# A minibinder against a PilZ domain-containing protein from Nitrospirota

Target sequence: MSMRKKKRSFEDTRKWYRYQFFGNATVTAVKENVVFSTTIANISLSGIGLYSPVPIGTGKKVEIKVSFINRHGKVKEDVTTGVIDWQTKFKKNYLLGIIFDEELNTTNQPNLIEHLIWLINTYNWPQPYKDKRIATL

Starting binder, 69 residues: QEEDEEELFKSPEVREFLREFEKALLGGSLTAELMEKIVDALQSKGYSTRDIILIFQYAYRKFIREIFQ

The site was made mostly of target strands, with F22 and G23 contributed by a loop. Helix 4 of the binder ran from the target's H72 and I69, past F22 and T39, to Y51 and F90. Helix 3 rested against the target's S67, F68 and V75, and the loop before it made backbone hydrogen bonds to the target's N24 and S37. All structures and outcomes here were computed by structure prediction, not measured.

## Helix 4 and the region around the binder's loop

The first trial changed R to Y at position 61, in helix 4, where arginine lay against the target's F22. Predicted binding was diminished, and the starting sequence remained the working design. The tyrosine found no lasting contact, perhaps because a rigid ring could not follow the flexible arginine's path to F22.

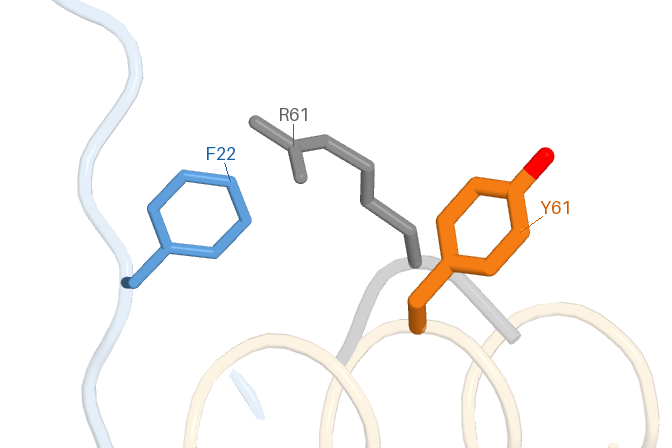
R to Y at binder position 61 beside the target's F22, with the old side chain gray, the new one orange and target residues blue. Throughout, dashed lines are the polar contacts of just the one model drawn; a bond that most other predictions lack is treated as absent in the text.

Next came L to I at position 25, a helix 2 residue that only grazed the target's N24 and T39. Modelled binding was about level with the working design, so leucine stayed. Isoleucine made no steady contact, and the backbone hydrogen bond from binder G28 to target S37 was lost, while binder T49 gained contact with target G73. These changes may have offset each other.

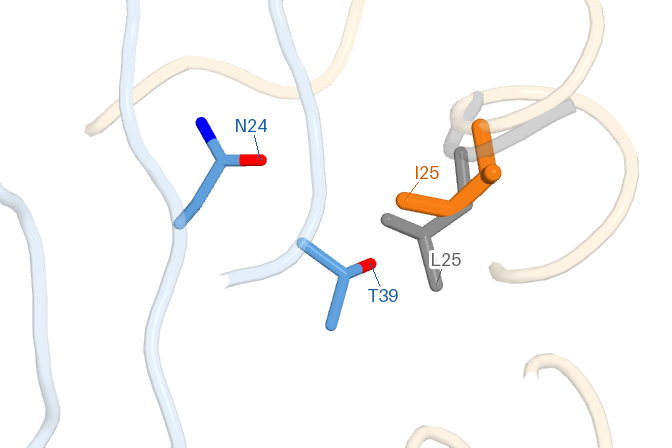
L to I at binder position 25, with the target's N24 and T39.

T to D at position 49 altered a helix 4 residue that leaned on the target's H72. In this variant the predicted hold was essentially unchanged, and the mutation was not kept. Aspartate still met H72, and binder I67 picked up target F90. Either small polar side chain seemed to serve.

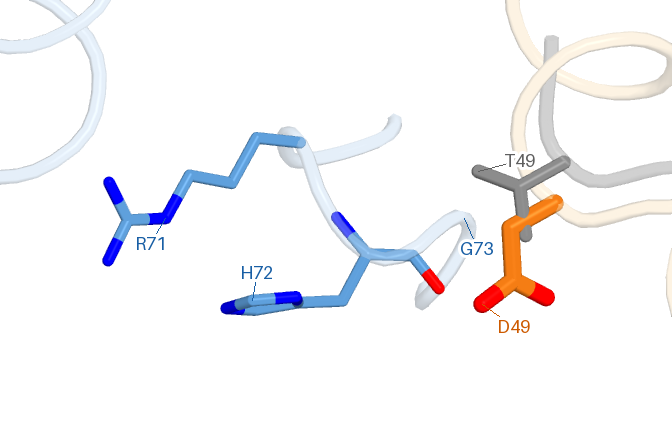
T to D at binder position 49, with the target's R71, H72 and G73.

The binder was then modified by L to T at position 30, in the loop. Leucine covered the target's N24, while its backbone hydrogen-bonded to N24 and S37. Predicted affinity fell sharply. The variant could not be placed reliably on the target, so its contacts were unknown, but a short, beta-branched side chain may have failed to support the loop's shape.

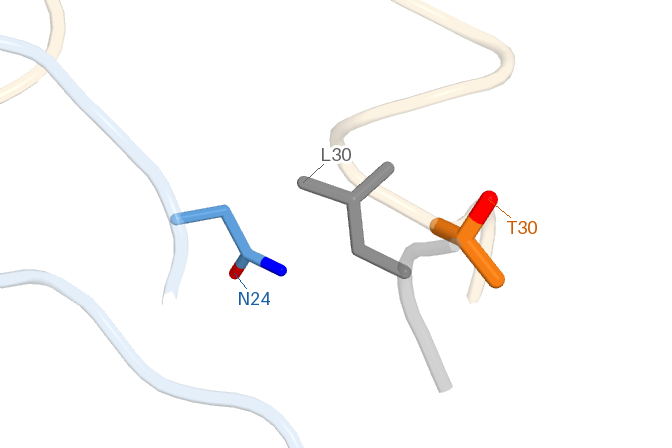
L to T at binder position 30, with the target's N24.

## The C-terminal end of the binder

I to L at position 67 changed a helix 4 residue that just brushed the target's N93. The mutation was predicted to improve binding and entered the working design. Leucine settled against the target's Y51. Moving the branch one carbon outward probably let it reach the ring, and leucine also generally suits a helix better.

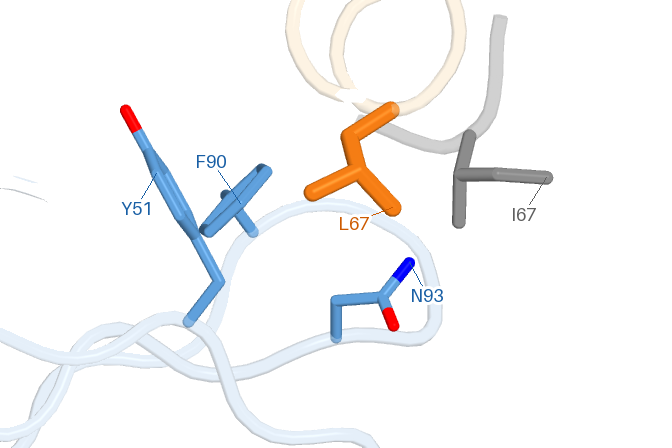
I to L at binder position 67, with the target's Y51, F90 and N93.

R to Q at position 61 replaced the arginine lying on the target's F22. Once it was introduced, the binder was modelled as neither tighter nor weaker, and arginine was retained. Glutamine kept the F22 contact, suggesting that a flexible chain could do this job without a positive charge.

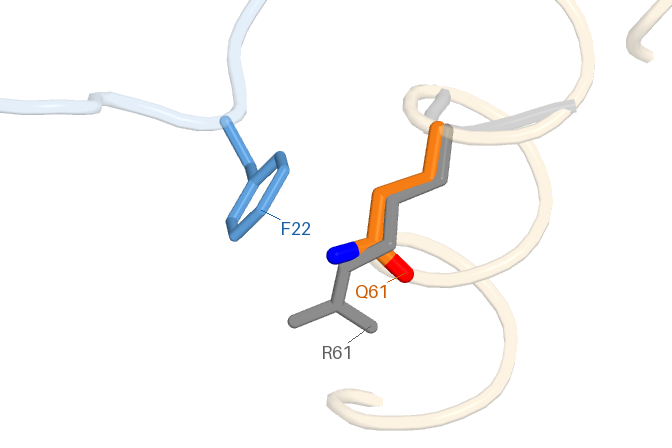
R to Q at binder position 61, with the target's F22.

The next trial examined Q to Y at position 69, the binder's terminal residue, whose backbone hydrogen-bonded to the target's K91. Computed binding was reduced. Tyrosine only skimmed K91 and the bond was gone, possibly because the bulky ring shifted the end of the chain.

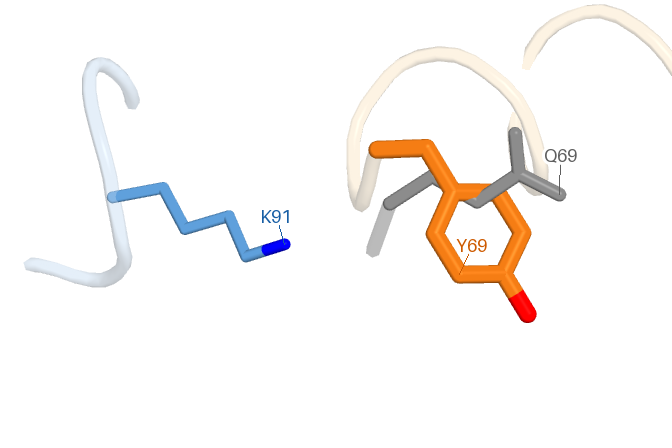
Q to Y at binder position 69, with the target's K91.

## Helices 2 and 3

L to D at position 25 put a charge where leucine lightly touched the target's N24 and T39. Predicted binding was far below that of the working design. No trustworthy arrangement of the complex emerged. One plausible cause was the cost of partly burying a carboxylate beside neutral partners.

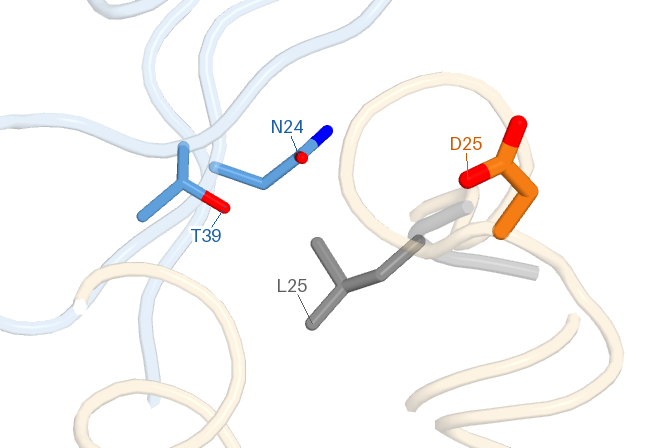
L to D at binder position 25, laid onto the earlier design's pose, with the target's N24 and T39.

E to V at position 36 changed a helix 3 residue resting on the target's V75. The variant's modelled hold was about the same, and glutamate stayed. Valine made the same contact, so a more hydrophobic side chain apparently added little there.

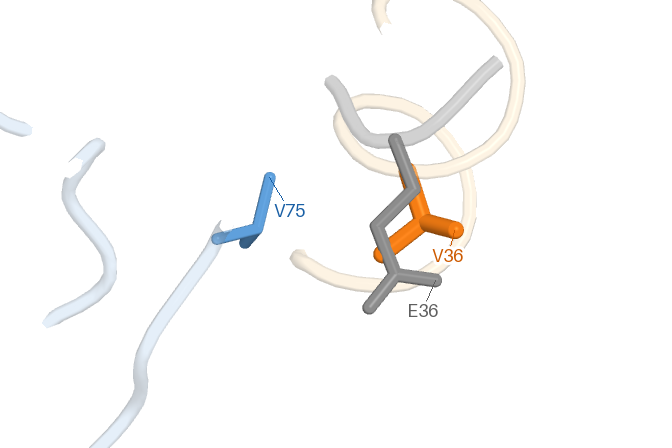
E to V at binder position 36, with the target's V75.

Also in helix 3, A to P at position 32 replaced an alanine in faint contact with the target's S67, V75 and E77. Computed affinity dropped steeply. Proline kept those light touches, but binder M35 lost target V75 and binder I64 lost target T39. Its constrained backbone may have altered how the helices sat on the site.

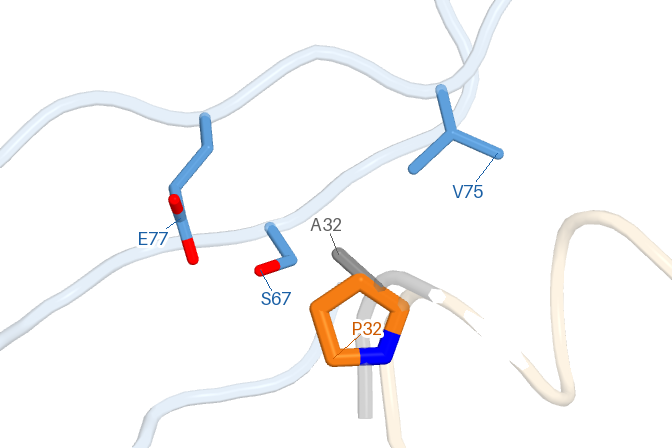
A to P at binder position 32, with the target's S67, V75 and E77.

## Helix 4 across the target's F22 and Y51

R to K at position 61 exchanged the arginine on the target's F22 for another long, basic residue. Binding was predicted to improve, and K61 joined L67 in the working design. Lysine kept F22, while the neighbouring binder Y60 gained close contact and a hydrogen bond with target N24. The slimmer side chain may have given Y60 room to settle.

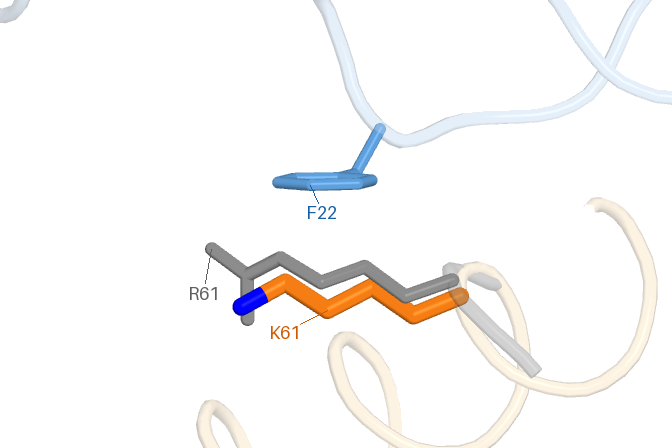
R to K at binder position 61, with the target's F22.

F to H at position 68 changed the helix 4 ring that lay against the target's Y51 and F90. With histidine in place, the binder was predicted to be no tighter or weaker, and phenylalanine stayed. Histidine kept F90 and hydrogen-bonded to Y51, but binder Y60 lost its new interactions with target N24, perhaps cancelling any gain.

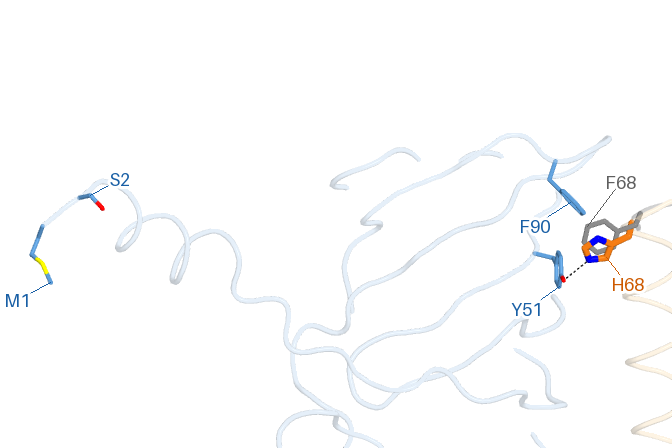
F to H at binder position 68, with the target's M1, S2, Y51 and F90.

I to R at position 64 was examined next, at a helix 4 residue seated on the target's Y51. Modelled binding was diminished. Yet arginine touched the target's F22 and Y51 and hydrogen-bonded to the backbone of its F21 and I40. The contacts alone did not explain the loss, though stripping water from the charged group may have cost more than those bonds returned.

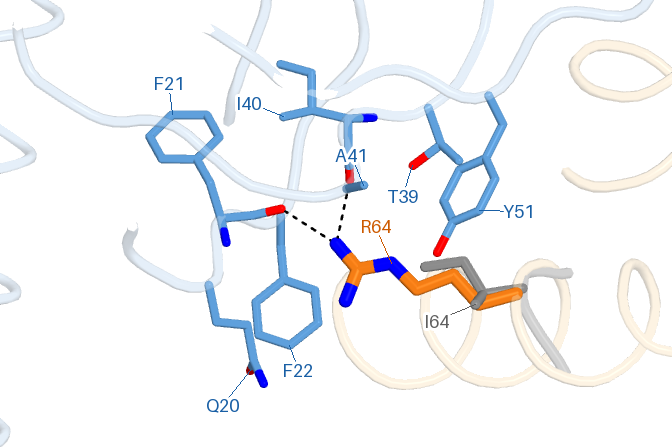
I to R at binder position 64, with target residues including F21, F22, I40 and Y51.

F to Y at position 56 added a hydroxyl to the helix 4 ring that met the target's I69. Predicted binding went down relative to the working design. Tyrosine kept I69, reached target F22 and hydrogen-bonded to its backbone. Binder V39 gained target I69 and the backbone of binder Q69 bonded to target K91, but binder Y60 no longer lay against target N24. That disturbance, or burial of the hydroxyl, may have outweighed the additions.

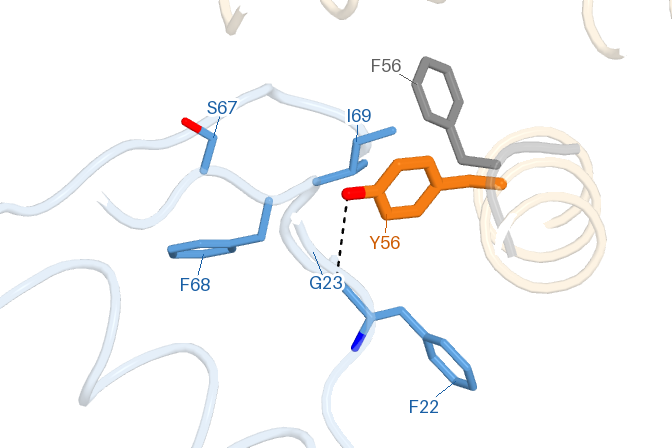
F to Y at binder position 56, with target residues including F22, G23 and I69.

Y to N at position 60 shortened a helix 4 residue that spanned the target's F22, G23 and N24 and hydrogen-bonded to N24. In this variant the computed hold was much weaker. Asparagine kept F22 and bonded to the target's T39 and the backbone of I40, but left G23 and N24. Binder L25, V39 and Q43 gained contacts with target T39, I69 and G73, respectively. None of this seemed to replace the broad surface of the ring.

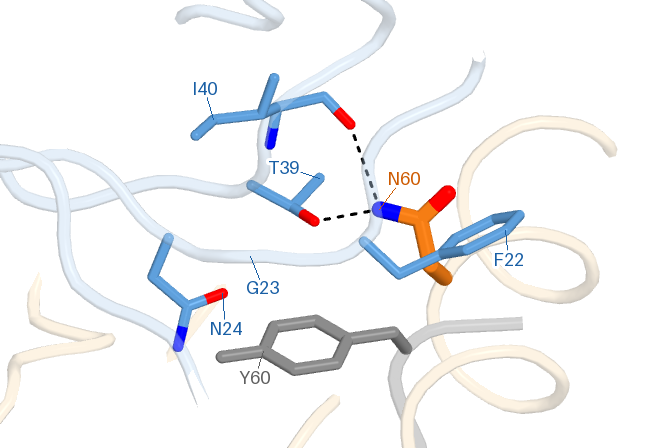
Y to N at binder position 60, with the target's F22, G23, N24, T39 and I40.

## Beside the target's N24, T39 and Y51

L to N at position 25 placed a neutral amide where leucine made glancing contact with the target's N24 and T39. Predicted affinity rose, and the mutation was carried into the working design. Asparagine hydrogen-bonded to both residues, although the backbone of binder L30 lost its bond to N24. An amide can both donate and accept hydrogen bonds without carrying a charge, which probably distinguished it from isoleucine and the similarly sized aspartate.

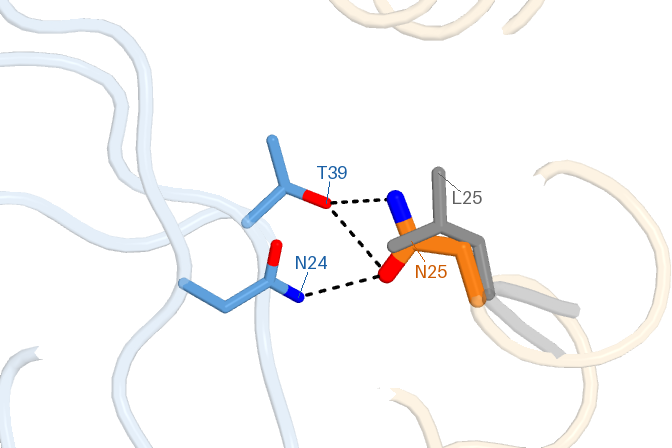
L to N at binder position 25, with the target's N24 and T39.

On this background, F to H at position 68 was tried again, with phenylalanine still against the target's Y51 and F90. It made no appreciable difference to predicted binding and was not adopted. Histidine again kept F90 and exchanged its packing against Y51 for a hydrogen bond, apparently an even trade.

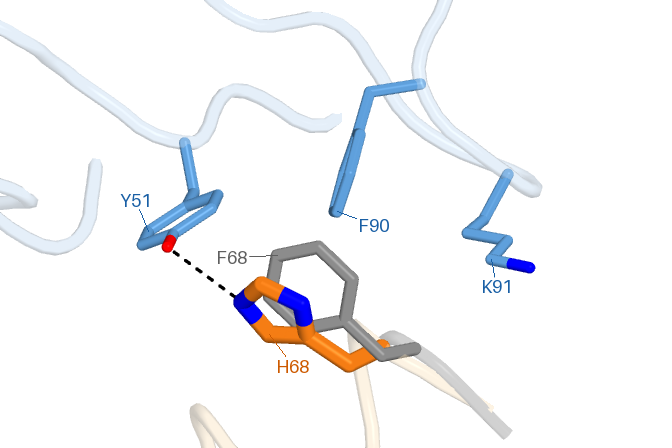
F to H at binder position 68, with the target's Y51, F90 and K91.

## The whole interface

The best design combined I to L at position 67, R to K at position 61 and L to N at position 25. It was predicted to bind far better than the starting design, with a confidently modelled interface.

Final sequence: QEEDEEELFKSPEVREFLREFEKANLGGSLTAELMEKIVDALQSKGYSTRDIILIFQYAYKKFIRELFQ

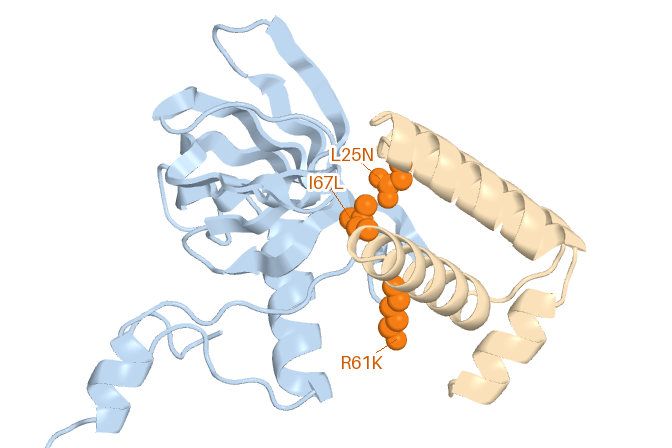
The final complex, with the target pale blue, the binder pale orange and the side chains that differ from the start as orange spheres.

The predictions favored a largely aromatic and aliphatic face on helix 4. On the binder, that meant tyrosine at 60 over the target's F22, G23 and N24, phenylalanine at 56 on target I69, and isoleucine at 64 and leucine at 67 against target Y51. Position 68 accepted either phenylalanine or histidine. Position 61 preferred a flexible chain along target F22, with lysine the best of those tried.

Near the target's N24, S37 and T39, the predictions favored a neutral amide at binder position 25 and leucine at 30, in a loop whose backbone bonded to S37. On helix 3, M35 lay across the target's S67, F68, I69 and V75, though it was never varied. Binder positions 36 and 49 each tolerated the one substitution tried.

The predictions disfavored aspartate at 25, threonine at 30, proline at 32 and asparagine at 60 most strongly, followed by arginine at 64 and tyrosine at 56, 61 or 69. New side-chain hydrogen bonds accompanied better predicted binding where they replaced a marginal contact, as at 25, but not where they came from swapping out a well-seated hydrophobic or aromatic residue.